Q: The target is the molecular chaperone Tir from Pseudomonas: MPVFISYRHPDRLDAFVINERLKLEGINTCLELFDPQARQTTDDICTLFNTNINACTHMITVLGQGGGDEWWIPFSLGSATQLNRRLAFYQCEGSQPGYLERWPTLTRREHIDLFVSAYHDEQTFRRAISKDAAETNRNNAEFFHTDLKARLRRGF

The starting minibinder is: NVIREIRELAKRAREKLDYLMENEKELSEKEKNKIREEIIDLIIQILDLLEDAYYELKSSGDDDESYAEDLEEIKDDLESIFMEFRRFVRS

A: All structures and binding effects discussed here are computed predictions, not measurements.

Q: What happens when the first trial makes the binder substitutions E79Q and V89A?

A: The pair comes out far behind the start in the prediction. E79, on binder helix 3, forms a salt bridge with the target's R12; neutral glutamine keeps a hydrogen bond but gives up the charge pairing. V89 only grazes the target, so the lost charge is the likelier cause.

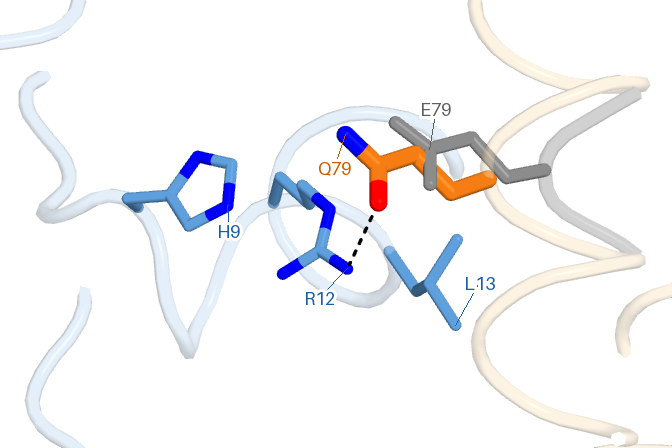
E79Q near target H9, R12 and L13, with the old side chain gray, the new one orange and target residues blue. These views use one predicted model apiece and draw its polar contacts as dashes; the discussion ignores those that don't recur across predictions.

Q: What about N33H, R36I and F82L?

A: They are predicted to be very harmful. In the start, N33 and R36 on helix 2 lie against target L24, while F82 on helix 3 covers target F16 and V17. The variant has no reliable docking position, so its contacts cannot show which substitution matters.

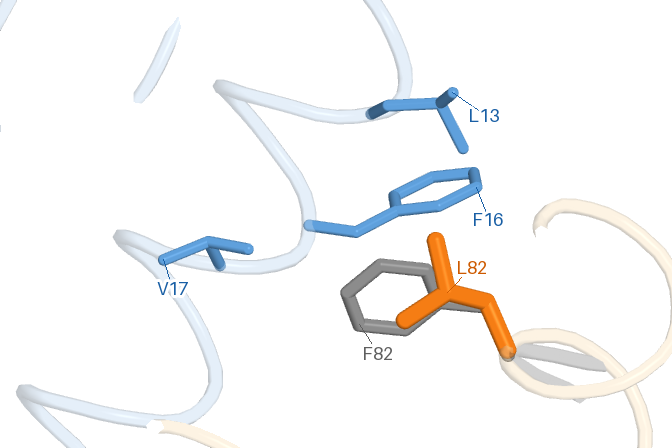
F82L overlaid on the earlier pose, beside target L13, F16 and V17.

Q: And R36Q, L78I and R86D?

A: These fall far behind in the prediction, with placement on the target uncertain. The binder's R36 rests on target L24, and its L78 on target L13. Position 86 lies near the target's acidic E20, which might repel an aspartate.

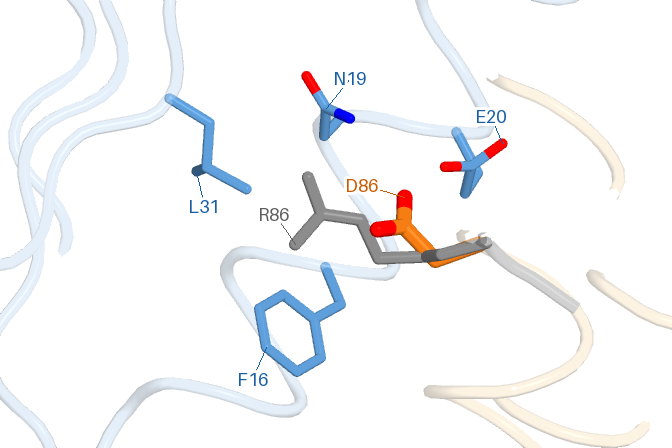
R86D overlaid on the earlier pose, near target F16, E20 and L31.

Q: How do L47I and R86T fare?

A: The prediction puts them far behind, without a dependable pose. L47 on helix 2 nestles against target L13, D14 and R109, whereas the binder's R86 makes only glancing contact. Isoleucine branches closer to the backbone than leucine and may fit that spot poorly.

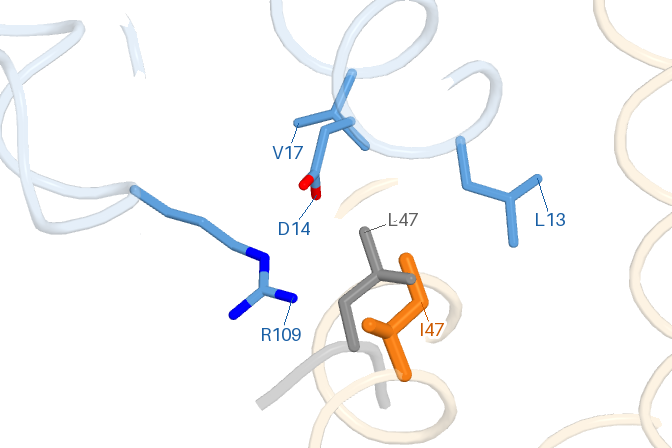
L47I among target L13, D14, V17 and R109.

Q: What do F82L and M83I do?

A: They come out ahead in the prediction, and this design becomes the current lead. Leucine at 82 keeps the phenylalanine's contacts with target F16 and V17 and adds L13, perhaps fitting this nonpolar patch better. Neither side chain at 83 steadily touches the target. The binder's K75 and E79 also gain target L13, and R86 settles against target E20, while N33 leaves target L24. F82L was also in the second trial, so its effect appears to depend on the accompanying substitutions.

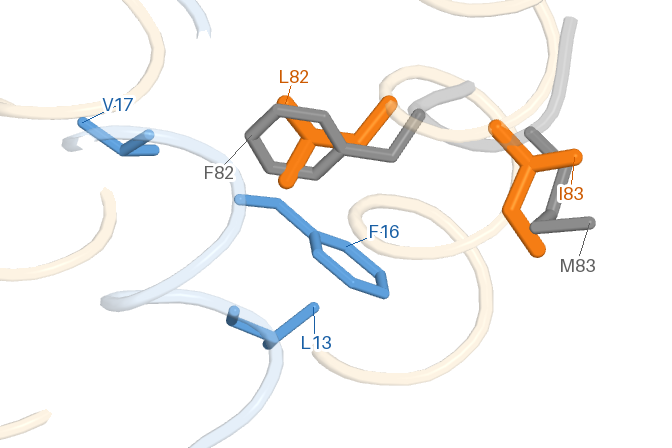
F82L and M83I with target L13, F16 and V17.

Q: What follows from R36L, E79M and L82Q?

A: The predicted harm is large, and no trustworthy pose emerges. Methionine cannot keep E79's salt bridge with target R12, and glutamine brings a polar group to the patch of target L13, F16 and V17. R36's contact with target L24 is also at stake, so the cause stays open.

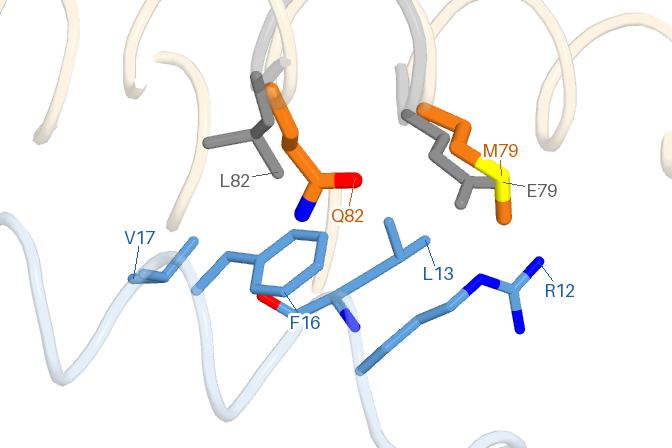
L82Q and E79M overlaid on the earlier pose, near target R12, L13, F16 and V17.

Q: How about Y55R, K58R and R90H?

A: These are predicted to be helpful and are carried into the current lead. On helix 2, Y55 has no lasting target contact and K58 merely brushes target Q65; both new arginines form salt bridges with E93 in a target loop. On helix 3, R90 sits near the target's likewise positive K23, whereas histidine lies against K23 and hydrogen-bonds to it and to target E20. Better charge matching plausibly explains the gain, though no substitution is tested alone.

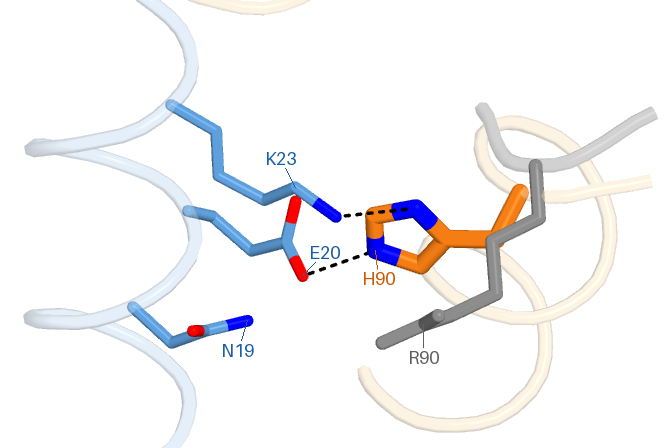
R90H beside target N19, E20 and K23.

Q: What is the effect of R55E, L82K and I83R?

A: The variant lands far behind the current lead in the prediction, and its docking is unresolved. Glutamate at 55 would face target E93 with a like charge instead of a salt bridge. Lysine at 82 would bring a charge to the nonpolar target L13 and F16. The binder's I83 is only at the fringe of the interface.

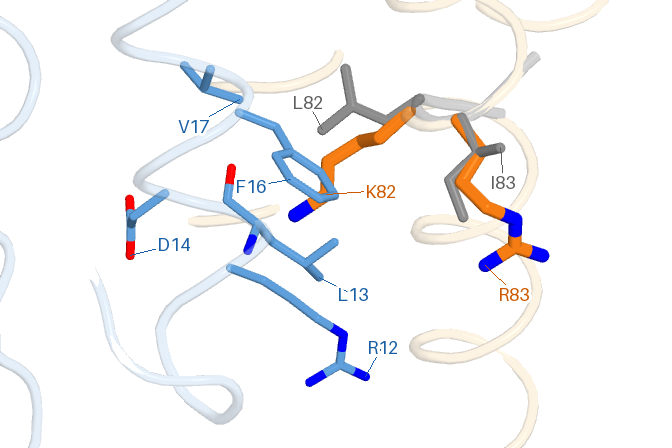
L82K and I83R overlaid on the earlier pose, near target L13, F16 and V17.

Q: And I44V, F85L and R86T?

A: Together they are predicted to be harmless but no better, so the current lead stays. Valine at 44 keeps target R109 but loses V17, and leucine at 85 still lies against target E20. Threonine trades R86's salt bridge with E20 for a hydrogen bond and leaves target F16. Possibly in compensation, the binder's R36 pairs with E20, and its K75 and L78 reach target L13. Tolerance of R86T here points toward L47I as the trouble in the fourth trial, although the background differs.

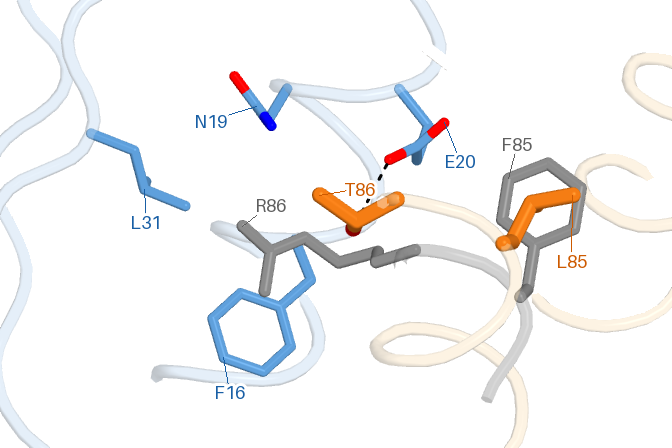
R86T and F85L near target F16, E20 and L31.

Q: What comes of D48Q, E51W and K75M?

A: They are predicted to do great harm, leaving the binder's position in doubt. D48 and E51 on helix 2 both form salt bridges with target R109. Neither replacement can, and tryptophan may also crowd target E93. The binder's K75 has only a faint contact with target L13 to lose.

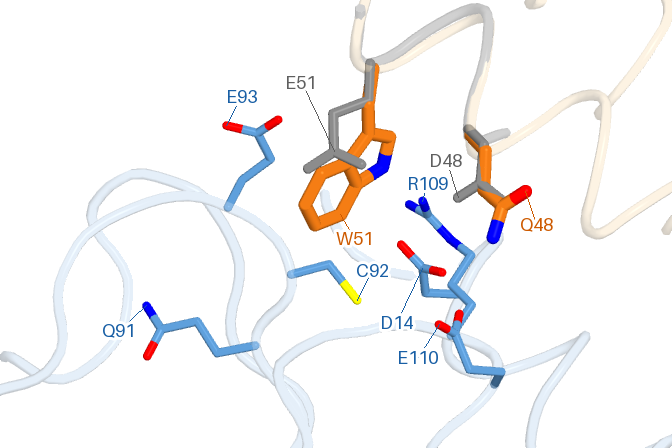
E51W and D48Q overlaid on the earlier pose, near target E93, R109 and E110.

Q: Where do L47Y and R86E leave the design?

A: Far behind in the prediction, with no convincing pose. Tyrosine may be too large for L47's place against target L13 and R109. Glutamate at 86 would turn an attraction to target E20 into a repulsion.

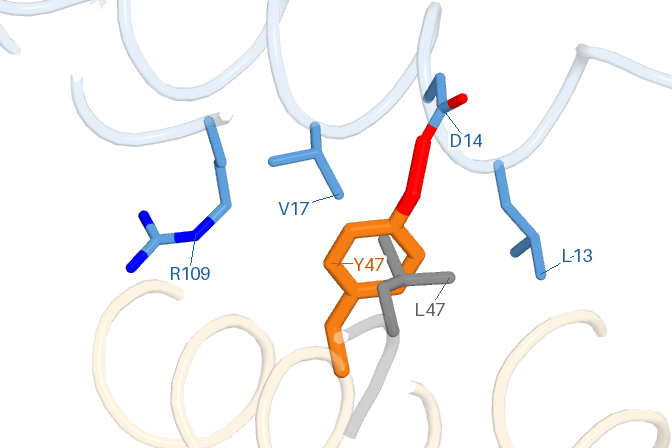
L47Y among target L13, D14, V17 and R109.

Q: What about R36F and E51L?

A: This pair is predicted to be strongly harmful, and the complex is poorly defined. Phenylalanine replaces the flexible arginine lying on target L24. Leucine removes E51's salt bridge with target R109 and offers no hydrogen bonds to it or to nearby E93, which may be costly.

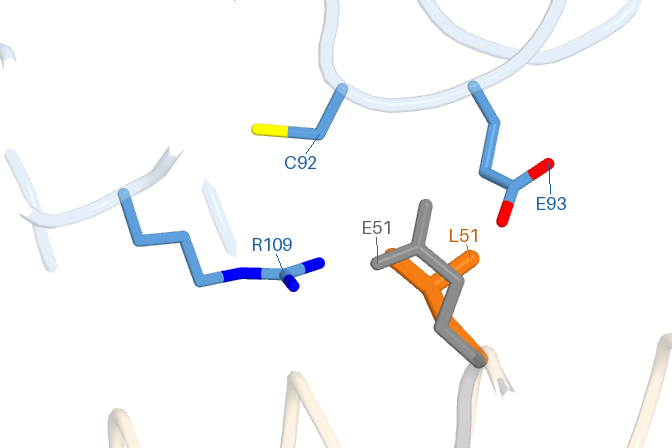
E51L overlaid on the earlier pose, beside target C92, E93 and R109.

Q: How do I44T, L47W and L82F turn out?

A: They come out far behind in the prediction and cannot be placed reliably. Threonine makes I44's contact site at target V17 and R109 more polar, and L82F restores the starting residue against target L13 and F16. Tryptophan may overfill L47's space beside target L13 and R109.

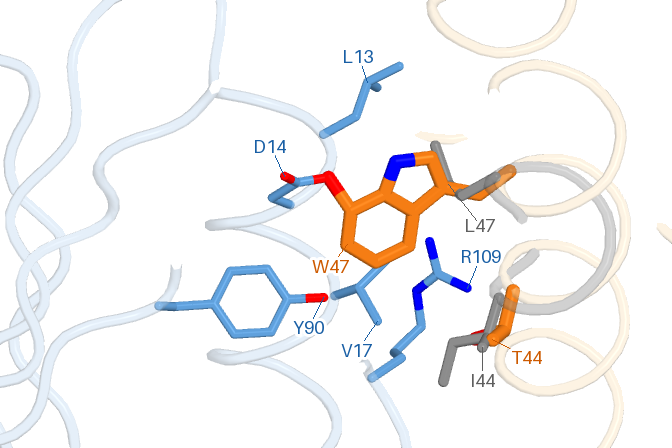
L47W and I44T near target L13, V17 and R109.

Q: And I40Y with E51G?

A: The prediction shows a large setback. I40 on helix 2 lies against target E20; tyrosine instead meets target V17, R21 and L24, while the binder's I44 loses V17. Glycine gives up E51's contacts with target E93 and R109 and tends to destabilize helices. The binder's K75 also nears the like charge of target R12. New packing, including the binder's V89 on target K23, apparently cannot offset this.

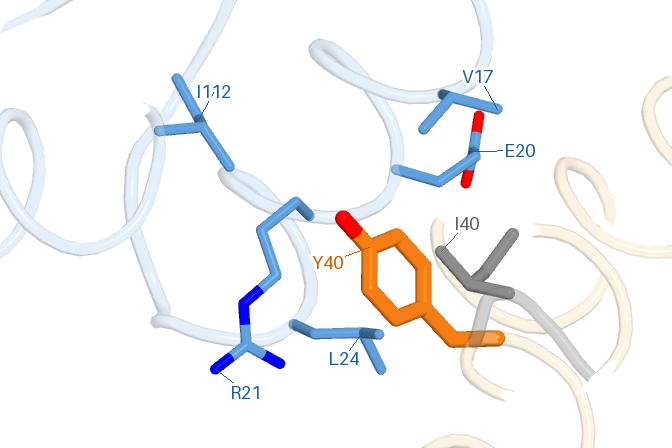
I40Y near target V17, E20, R21 and L24.

Q: What do E51S and R86I do?

A: They are predicted to be helpful, giving a new current lead. E51 pairs with target R109 but sits beside the negative E93; serine hydrogen-bonds to both without that repulsion. Isoleucine at 86 loses the salt bridge with target E20 yet still lies against E20 and F16. The binder's L47 gains a backbone hydrogen bond to R109 and H90 packs against E20, though D48 approaches the negative target E110. Either substitution could supply the gain.

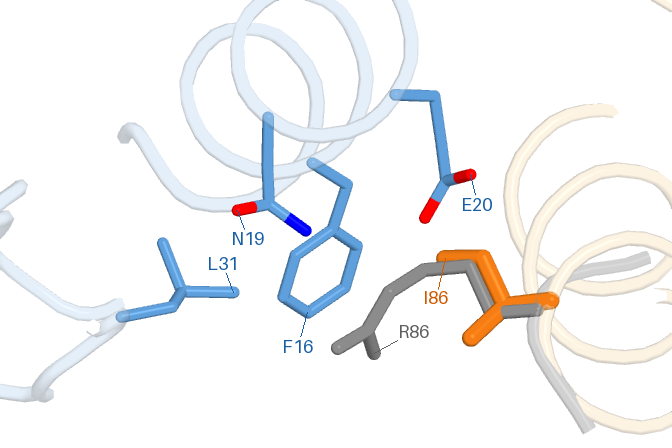
R86I beside target F16, E20 and L31.

Q: What happens with I40E and I44K?

A: They trail far behind in the prediction, with no credible docking. Each would replace a nonpolar contact with a like-charge encounter: glutamate at 40 against target E20, and lysine at 44 against target R109 and beside nonpolar V17.

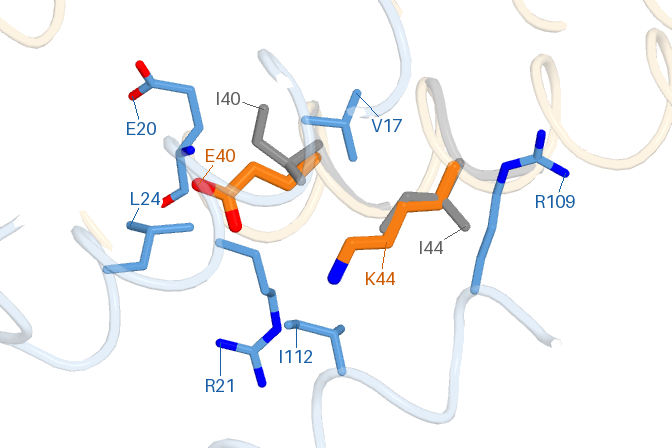
I44K and I40E overlaid on the earlier pose, near target V17, E20 and R109.

Q: How about I40A and K75R?

A: The predicted effect is very harmful, and the pose is uncertain. K75R conserves charge at a position that scarcely meets target L13, so losing I40's bulk against target E20 seems the likelier explanation.

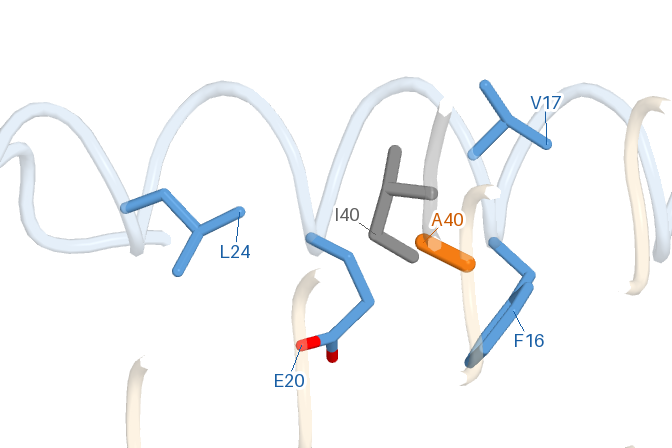
I40A near target F16, V17, E20 and L24.

Q: Which design is best overall?

A: The one carrying E51S, Y55R, K58R, F82L, M83I, R86I and R90H. It comes out far ahead of the start in the prediction, with a confidently modelled interface.

Its sequence is: NVIREIRELAKRAREKLDYLMENEKELSEKEKNKIREEIIDLIIQILDLLSDAYRELRSSGDDDESYAEDLEEIKDDLESILIEFIRFVHS

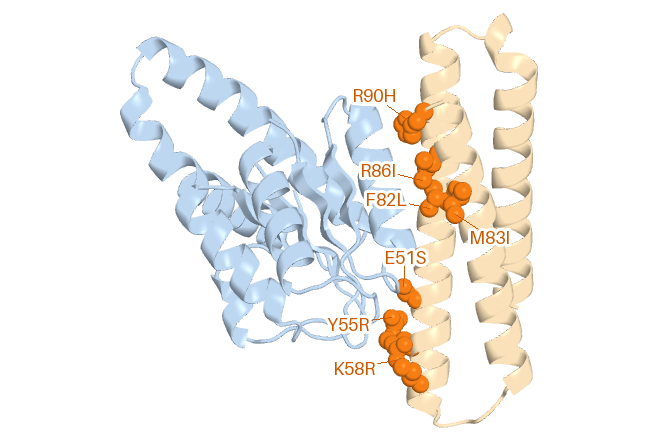
The whole final complex, with the target pale blue, the binder pale orange and side chains that differ from the start as orange spheres.

Q: What does this target want from a binder?

A: The predictions favor medium-sized nonpolar side chains along the target helix bearing L13, F16, V17 and E20: the binder's I40, I44, L47, L82 and I86, supported by F85. Valine at 44 and leucine at 85 appear tolerable.

Around these, they favor matched polar partners: binder E79 for target R12, D48 for target R109, a small hydrogen-bonding S51 between target E93 and R109, and H90 by target E20 and K23. R36 is best kept against target L24. Arginines at 55 and 58 accompany a gain, although their salt bridges with target E93 are not evident in the final model.

The predictions disfavor aromatic residues at 47, charges at 40, 44 or 82, acids at 55 or 86, nonpolar residues or glycine at 51, and removing the charge at 48 or 79. Every trial combines substitutions, so these preferences for individual positions remain inferences.